Shaping an antibody against ribosomal protein uS17

The target is uS17, a protein of the small ribosomal subunit, from Verrucomicrobiota: MSERNSRKDLIGIVSSRSGDKTIKVTYFYKIPHPLYKKEIKRKTVLHVHDDKNECKVGDKVEVMETRPLSKLKRWRVVRVVETAPTI

Our starting binder is an antibody Fv with a heavy and a light chain: VH: QVQLVESGGGVVQPGRSLRLSCAASGFNFNLYVIHWVRQAPGKGLEWVAVMNIIMDEIDYVDSVKGRFTISRDNSKNTLYLQMNRLRAEDTAVYYCARNQNDLDSEDPYYLNKGMEVWGQGTTVTVSS VL: DIQMTQSPSSLSASVGDRVTITCRASQGIYDNLGWYQQKPGKAPKRLIYAASSLQSGVPSRFSGSGSGTEFTLTISSVQPEDFVTYYCLQTLDYPLTFGGGTKVEIK

Predicted complex (target, then binder):
């Protein structure tokens, strides 16, 4: 009910590993275009704490907003929703 | 060496079914949107279907809706096109094609740059 | 659905000629337009993406221009290997739609 009592959760794709316990997750969504009548796709790159180092590139993950852990890192991994195939 | 290889084409009678395969190698399948595109003999290109794993999107051209089903098997890094109730107008070379992804761009707008990698195609002939 | 009208359907040119191919979209598509080349018996090959961006490895004689609804592929000095078929593709929305194609023939 109230957003003040819960952090935002998003589902995205792990697009890279940035270092120990840090990943980039790309989140895609759609918005109405301000000038045209078609929907457009947008993306946001999130800097995410992967405390267990369990995520790999291509995994679909649920992430949650958290207090800032560094300059850019404001999210943490909640779970791996779907694992990427090994190549 | 990024590669897509189609298979499963053949000659079938109208009303029958075929399943096409698109085997991917050299890249992470989950990071890319994959399309099926077909070309009837002597005709132009026609987009058929898309599997957009990233945004959980599947869509089809109207002429195949309800008859064709796109699916994937992550363990085999393979995309499928199940084609049911085939008609003569489904006769074509079928290509799978990998869309260029947009994961590393700083632009907040997603730009679909189109199909950068194509397979060699597999031929489907539907005739009596 | 977004319709793509490609013209001409065919043209004749001599080596060294400037060739221009046009696509028109039935509605605005920004720069969500690609140009593809197809040699007989082969899969298509992307030449241009985002209306004007040249694919790596494609000769600089190819260029794309336009936005919104009108788009042009130009070959500044056509070469023997360029006498093949070209397609535009809109990539704004599903179903993705190709133009009808332009066959470039040697005069």
């Amino acid at each position: 009910m109230s957003e003040r009592n819960s952090r935002k959760d998003l589902i995205g794709i792990v697009s890279s590993r940035s270092g120990d316990k840090t990943i980039k997750v790309t989140y895609f969504y759609k918005i109405p275009h301000p000038l045209y009548k078609k929907e457009i796709k947008r993306k946001t790159v999130l800097h995410v704490h992967d405390d267990k180092n369990e995520c790999k590139v291509g995994d679909k993950v649920e992430v949650m907003e958290t207090r800032p852990l560094s300059k850019l890192k404001r999210w943490r991994v909640v779970r791996v929703v779907e694992t990427a195939p090994t190549i | 060496q990024v590669q897509l290889v189609e298979s499963g084409g053949g000659v079938v009678q109208p009303g029958r079914s075929l399943r096409l395969s698109c085997a991917a190698s050299g890249f992470n399948f989950n990071l890319y949107v994959i399309h099926w595109v077909r070309q009837a003999p002597g005709k132009g290109l026609e987009w058929v279907a898309v599997m957009n794993i990233i945004m959980d999107e599947i869509d089809y051209v109207d002429s195949v809706k309800g008859r064709f089903t796109i699916s994937r098997d992550n363990s085999k890094n393979t995309l499928y096109l199940q084609m049911n109730r085939l008609r003569a107008e489904d006769t074509a070379v079928y290509y799978c094609a990998r869309n260029q992804n947009d994961l590393d761009s700083e632009d907040p707008y997603y730009l679909n740059k189109g199909m950068e990698v194509w397979g060699q195609g597999t031929t489907v002939t539907v005739s009596s | 659905d977004i319709q793509m009208t490609q013209s001409p359907s065919s043209l004749s040119a001599s080596v060294g000629d400037r060739v221009t191919i046009t696509c028109r979209a039935s509605q605005g598509i920004y720069d969500n337009l690609g140009w593809y080349q197809q040699k007989p018996g082969k899969a298509p090959k992307r030449l241009i993406y985002a209306a004007s961006s040249l694919q790596s490895g494609v000769p600089s004689r190819f260029s794309g221009s336009g936005s919104g609804t009108e788009f042009t592929l130009t070959i500044s000095s056509v070469q023997p290997e360029d006498f093949v078929t070209y397609y535009c593709l809109q990539t704004l929305d599903y179903p993705l739609t190709f133009g009808g194609g332009t066959k470039v023939e040697i005069k």

Numbering runs sequentially along each chain and follows no antibody scheme. Every structure and every effect on binding here comes from computation, with nothing measured.

The site lies mostly on the target's strands. Heavy CDR3 runs along target Ile40 to Lys43 and reaches Ser15. Heavy CDR2 meets target Phe28, Lys30 and Lys41, and heavy CDR1 sits by target Val57, Gly58 and Pro85. The light chain touches the stretch from target His33 to Lys38. Each round is judged against the baseline, the best design so far.

Is a variant with heavy asparagine 30 to threonine and heavy glutamate 57 to valine worth pursuing? No, it is predicted to bind worse. In the baseline, heavy Asn30 hydrogen-bonds to the backbone of target Gly58, and heavy Glu57 forms salt bridges with target Lys30 and Lys41. Valine cannot pair with those charges, but the variant has no reliable pose, and neither substitution can be singled out.

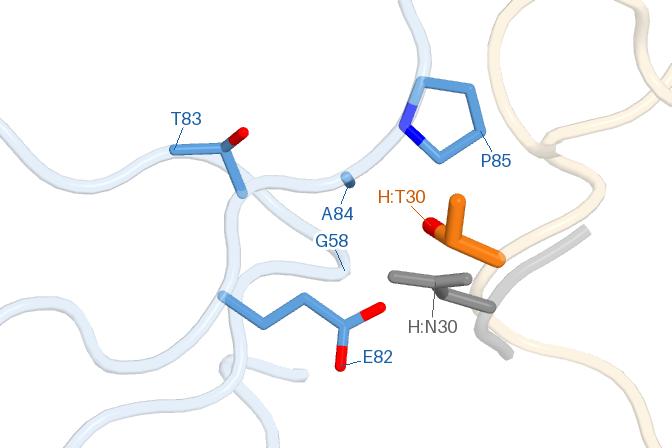
Heavy asparagine 30 to threonine is overlaid on the earlier pose near target Gly58 and Pro85, with the old side chain gray, the new one orange and target residues blue. Only one of the repeated predictions is pictured each time, with dashes for its possible hydrogen bonds; a bond that most other predictions lack is treated as absent in the text.

What's the verdict on heavy asparagine 52 to aspartate with heavy leucine 103 to proline? Favorable: predicted binding is stronger, and both enter the baseline. Heavy Asn52 only grazes target Lys41, whereas aspartate makes a salt bridge. Heavy Pro103 keeps target Ser15 and trades leucine's packing on Thr26 and Phe28 for a backbone hydrogen bond to Thr26. The new charge pair plausibly helps, though it is not tested alone and heavy Asp56 loses its bridge to target Lys60.

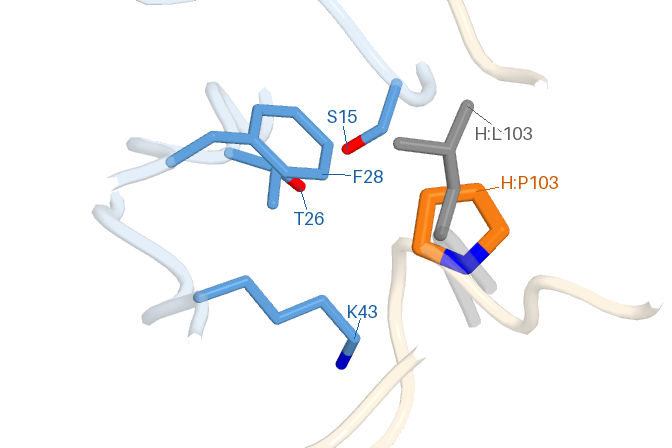
Heavy leucine 103 to proline appears with target Ser15, Thr26 and Phe28.

How does heavy aspartate 107 to serine affect affinity? Predicted affinity falls sharply. Heavy Asp107 has a backbone hydrogen bond with target Lys43, which serine could in principle keep. The carboxylate may support the loop or suit the basic surroundings, but the variant's placement is too uncertain to tell.

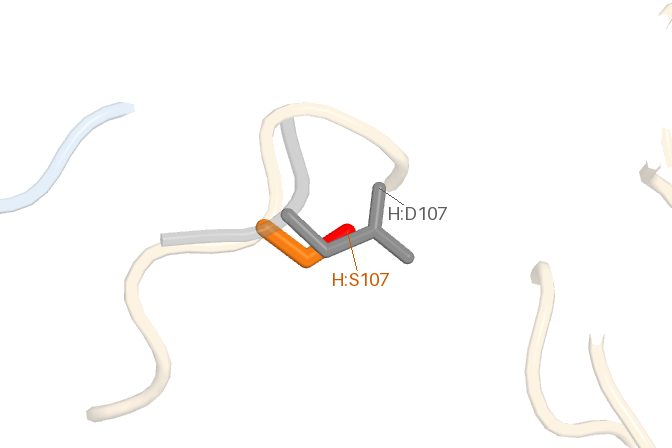
Heavy aspartate 107 to serine is shown with no target residue near enough to draw.

Should we pursue heavy aspartate 104 to tyrosine with heavy leucine 111 to isoleucine? No, modelled binding is far worse. Heavy Asp104 hydrogen-bonds to target Ser15 and Ser16, and heavy Leu111 rests against target Lys41. A bulky ring may fit poorly beside the serines, although no dependable pose shows this.

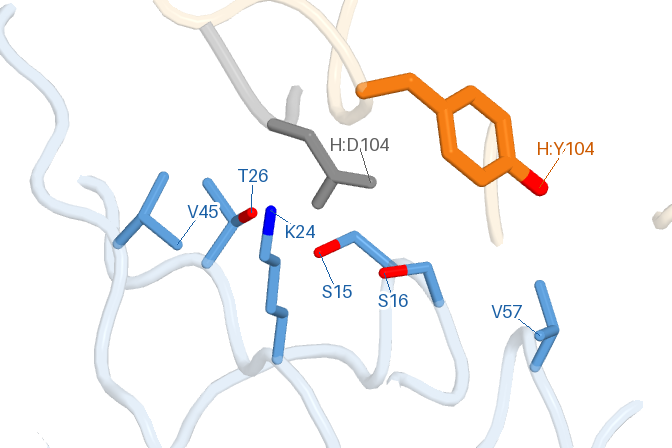
Heavy aspartate 104 to tyrosine is drawn near target Ser15, Ser16 and Lys24.

What do we make of heavy proline 103 back to leucine with heavy proline 108 to glutamate? Unfavorable: much weaker binding is predicted. Heavy Pro103 bonds to target Thr26, while heavy Pro108 lies against target Arg42 and pairs backbone to backbone with Lys43. Glutamate might seem suited to those basic neighbours, but proline's rigidity may matter more. The new contacts cannot be modelled with confidence.

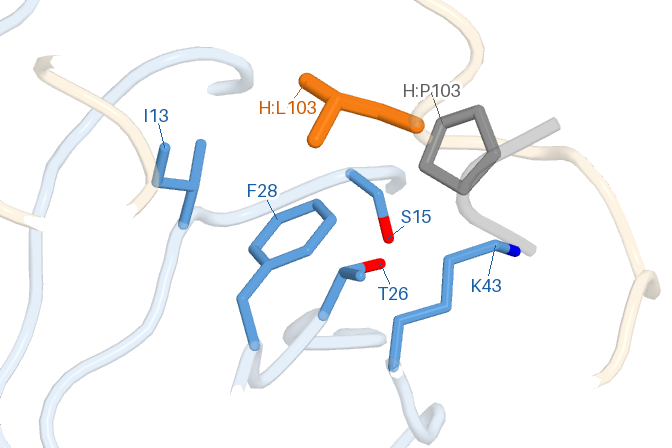
Heavy proline 103 to leucine is shown among target Ser15, Thr26 and Phe28.

What happens to affinity with heavy asparagine 28 to methionine and heavy tyrosine 110 to aspartate? Computed affinity decreases. Heavy Met28 gives up a hydrogen bond to the backbone of target Val57 and lies against Pro85 and Ile87. Heavy Tyr110 spans target Phe28 and Lys41 to Lys43, whereas aspartate holds no lasting contact. Losing the ring is the likelier cost, since lysine and arginine offer long carbon stems for packing as well as charge.

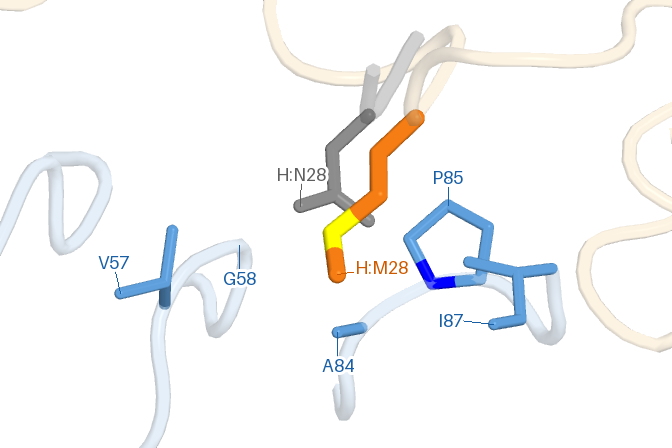
Heavy asparagine 28 to methionine appears beside target Val57, Pro85 and Ile87.

Is heavy aspartate 104 to tyrosine worth having alongside light tyrosine 30 to proline? No, the pair is expected to bind far worse. It removes both the aspartate that bonds to target Ser15 and Ser16 and the light CDR1 ring that leans on target Leu35 and Tyr36. Without a trustworthy pose, we cannot divide the blame.

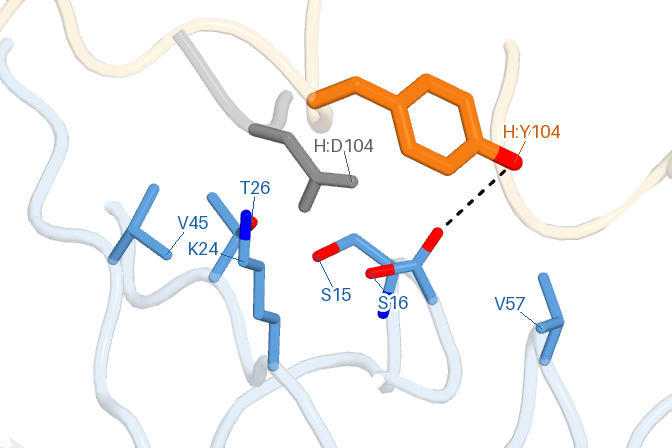
Heavy aspartate 104 to tyrosine is seen with target Ser15, Ser16 and Val45.

What's the verdict on light tyrosine 30 to serine with light aspartate 93 to glutamate? Indifferent: predicted binding hardly changes, so the baseline stays. Light Ser30 lets go of target Leu35 and Tyr36, while light Glu93 preserves the salt bridge to target Lys38. The tyrosine therefore looks dispensable, which casts suspicion on heavy position 104 in the previous round, though proline could do harm of its own.

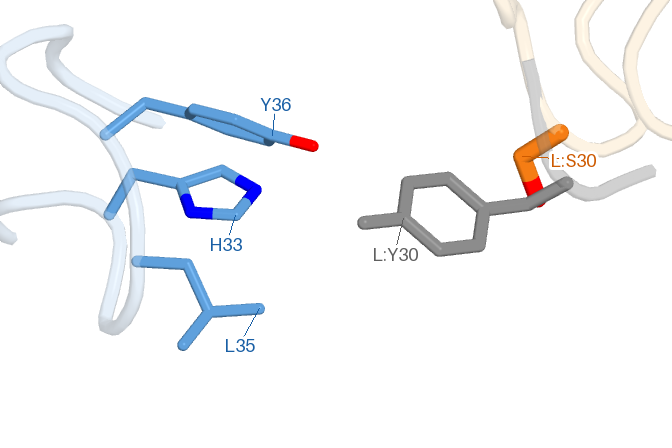
Light tyrosine 30 to serine is drawn with target His33, Leu35 and Tyr36.

What does heavy isoleucine 54 to proline do to affinity? Predicted affinity rises greatly, and the proline joins the baseline. Both residues sit against target Phe28, and the only contact change is that heavy Pro103 leaves target Ser15, so contacts do not explain the gain. Proline restricts the backbone and may hold heavy CDR2 in a suitable shape.

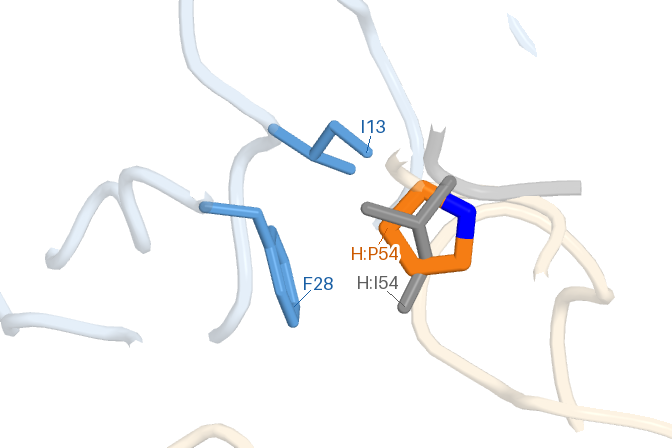
Heavy isoleucine 54 to proline appears next to target Ile13 and Phe28.

Is heavy aspartate 102 to glycine worth keeping? No, it binds far worse in the model. The backbone hydrogen bond with target Lys43 fades to a glancing touch, and heavy Pro103 and Asp104 lose their bonds to target Thr26, Ser15 and Ser16. Glycine's flexibility may loosen this whole stretch of CDR3.

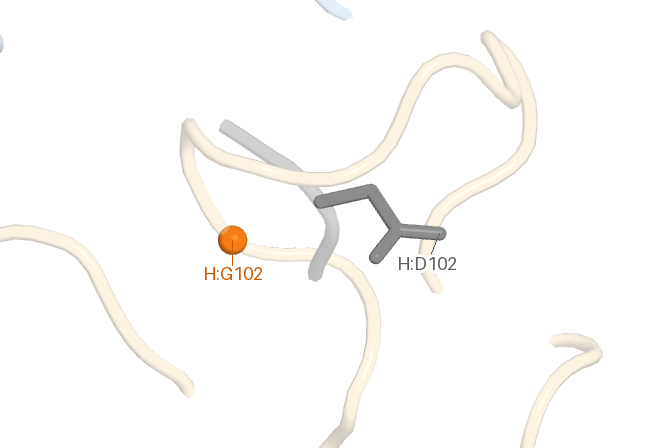
Heavy aspartate 102 to glycine is shown with the old binder overlaid on the new pose and no target residue within drawing range.

How should we judge heavy serine 105 to aspartate with heavy proline 108 to glutamine? Unfavorably, as predicted binding is weaker. Both original residues hydrogen-bond with target Lys43, and their replacements merely brush it. Heavy Asp107 also loses its bond to that lysine, though heavy Asn101 gains one. An added negative charge apparently cannot make up for the altered fit.

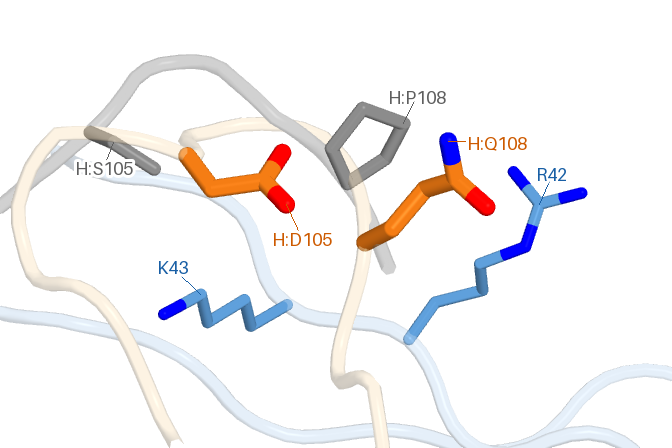
Heavy proline 108 to glutamine and serine 105 to aspartate are drawn with target Arg42 and Lys43.

How does affinity respond to heavy aspartate 102 to tyrosine? It is predicted to drop steeply. Like glycine, tyrosine loses the backbone hydrogen bond with target Lys43. Since a tiny and a large replacement both suffer, flexibility cannot be the whole story, and aspartate's own charge or geometry probably matters.

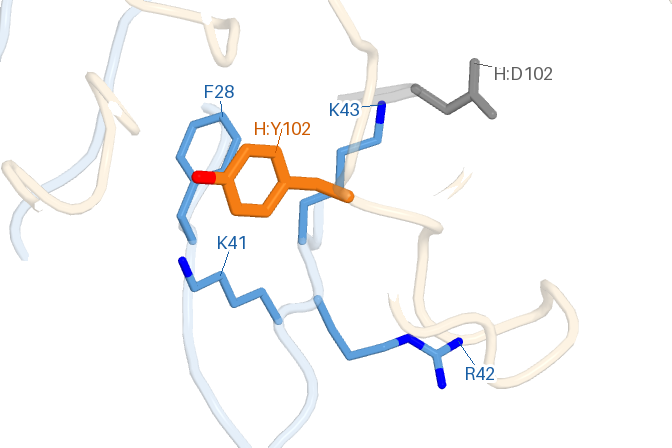
Heavy aspartate 102 to tyrosine appears near target Phe28 and Lys41 to Lys43, with the old binder overlaid on the new pose.

Would you pursue heavy serine 105 to tyrosine? The prediction says no, with far weaker binding. Tyrosine keeps the backbone bond to target Lys43 but loses serine's additional hydrogen bond. Heavy Asp107 and Pro108 lose their bonds to that lysine too, and heavy Tyr109 comes off target Arg42, suggesting that the ring displaces the loop.

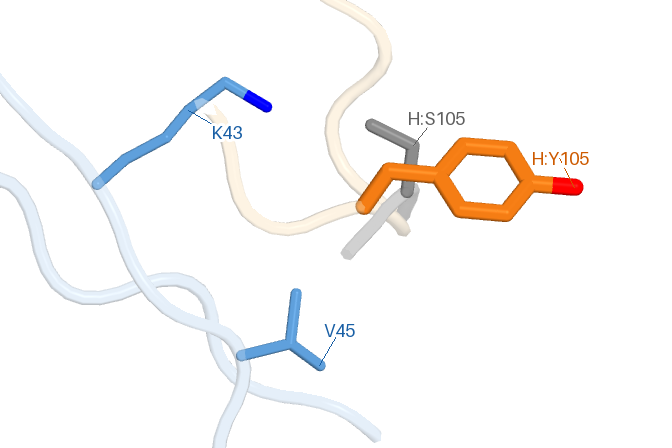
Heavy serine 105 to tyrosine is shown beside target Lys43 and Val45.

What's the verdict on heavy aspartate 104 to isoleucine? Unfavorable: computed binding is much weaker. Isoleucine's side chain cannot hydrogen-bond to target Ser15 and Ser16 and scarcely reaches them. New heavy CDR1 packing on target Pro85 does not compensate. This lone substitution suggests that the serines need a polar partner.

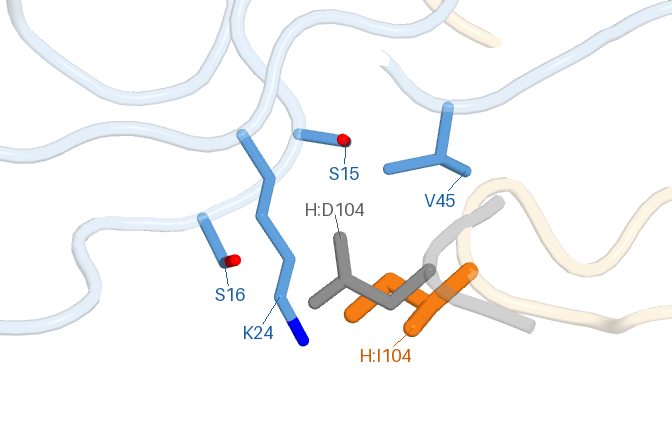
Heavy aspartate 104 to isoleucine is drawn with target Ser15, Ser16 and Val45.

Where does affinity go with heavy leucine 31 to valine and heavy proline 108 to alanine? Far down, by prediction. Heavy Leu31 covers target Ile13, Val14, Ser15 and Phe28, while the shorter valine reaches only Ile13. Heavy Ala108 still touches target Arg42 but lacks the backbone pairing with Lys43. Either loss could be responsible.

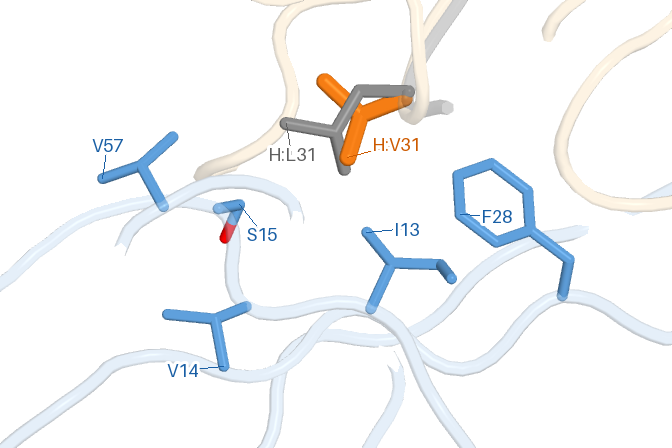
Heavy leucine 31 to valine appears among target Ile13, Val14, Ser15 and Phe28.

Is heavy asparagine 28 to phenylalanine with heavy proline 103 to leucine worth pursuing? Yes, it is predicted to bind better, and both enter the baseline. Where heavy Asn28 touches only target Gly58, phenylalanine also covers Val57, Ala84, Pro85 and Ile87, a nonpolar patch suited to a ring. Heavy Phe29 and Asn30 settle onto target Pro85, and heavy Asn74 pairs with the backbone of target Thr86. The restored heavy Leu103 exchanges the bond to target Thr26 for packing on Ser15. The ring looks the likelier contributor, but no variant isolates it.

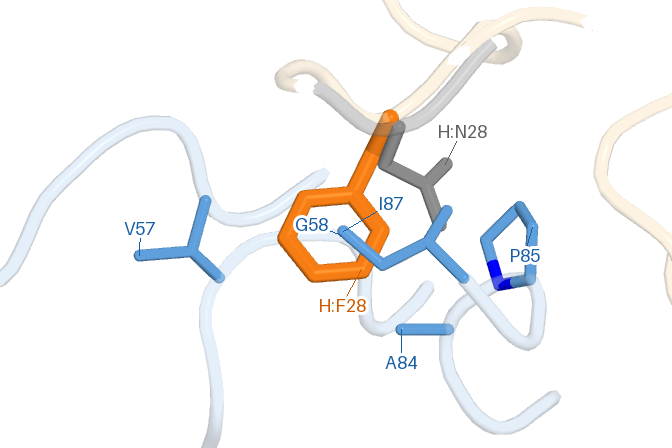
Heavy asparagine 28 to phenylalanine is shown with target Val57, Gly58, Ala84, Pro85 and Ile87.

What do we make of heavy aspartate 104 to tyrosine with heavy proline 108 to leucine? Unfavorable: expected binding is far weaker. Neither newcomer keeps a stable contact, so their predecessors' hold on target Ser16, Arg42 and Lys43 is gone. New light-chain contacts with target Tyr36 and Lys38 appear to be a poor exchange.

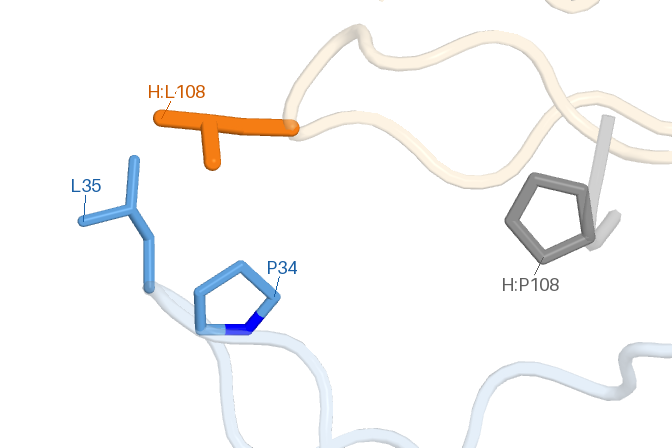
Heavy proline 108 to leucine is drawn near target Pro34 and Leu35, with the old binder overlaid on the new pose.

How do heavy leucine 103 to valine and heavy leucine 111 to valine affect affinity? Modelled affinity decreases greatly. Heavy position 103 shifts from target Ser15 to Phe28, heavy Val111 loses leucine's contact with target Lys41, and heavy Glu57 loses its bridge to that lysine. Valine may be too short, or its branching may disturb the loop.

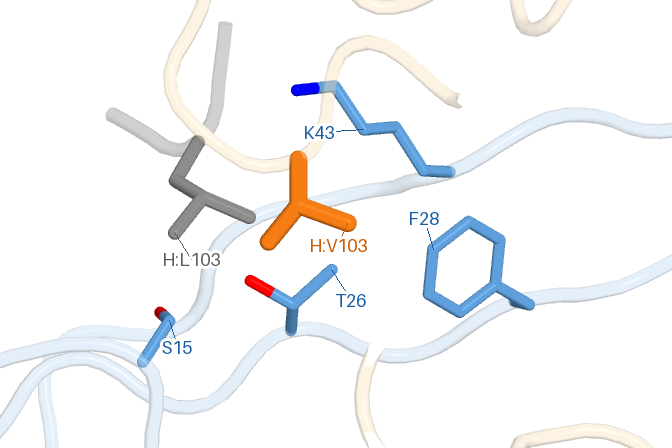
Heavy leucine 103 to valine appears with target Ser15, Thr26 and Phe28.

The best design overall carries heavy asparagine 28 to phenylalanine, asparagine 52 to aspartate and isoleucine 54 to proline, with heavy Leu103 back as it began. Its interface is confidently modelled, and it is predicted to bind far better than the start.

Its sequence is: VH: QVQLVESGGGVVQPGRSLRLSCAASGFFFNLYVIHWVRQAPGKGLEWVAVMDIPMDEIDYVDSVKGRFTISRDNSKNTLYLQMNRLRAEDTAVYYCARNQNDLDSEDPYYLNKGMEVWGQGTTVTVSS VL: DIQMTQSPSSLSASVGDRVTITCRASQGIYDNLGWYQQKPGKAPKRLIYAASSLQSGVPSRFSGSGSGTEFTLTISSVQPEDFVTYYCLQTLDYPLTFGGGTKVEIK

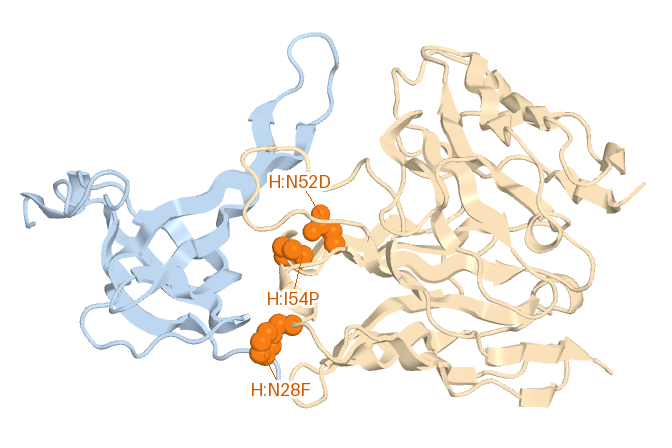
The whole final complex shows the target in pale blue and the binder in pale orange, with side chains that differ from the start as orange spheres.

So what does this target want? The predictions favor a heavy CDR3 that keeps its backbone bonded to target Lys43, with aspartates at heavy 102 and 107, a small serine at 105 and proline at 108, although that proline is only ever replaced alongside another residue. They favor heavy Asp104 as a polar partner for target Ser16, and the ring of heavy Tyr110 and the reach of heavy Leu111 along the basic strand.

In heavy CDR2, they favor proline at 54 against target Phe28, the clearest single gain. Paired substitutions also point to acids at heavy 52 and 57 facing the target's lysines, an aromatic ring at heavy 28 by target Pro85, and leucine at heavy 31 over target Ile13. Light positions 30 and 93 seem more forgiving, accepting serine and glutamate together.

The predictions argue against replacing the heavy CDR3 aspartates, crowding that loop's small polar positions with bulky side chains, shortening the contact leucines, and adding acids at the expense of existing contacts simply because the target is basic.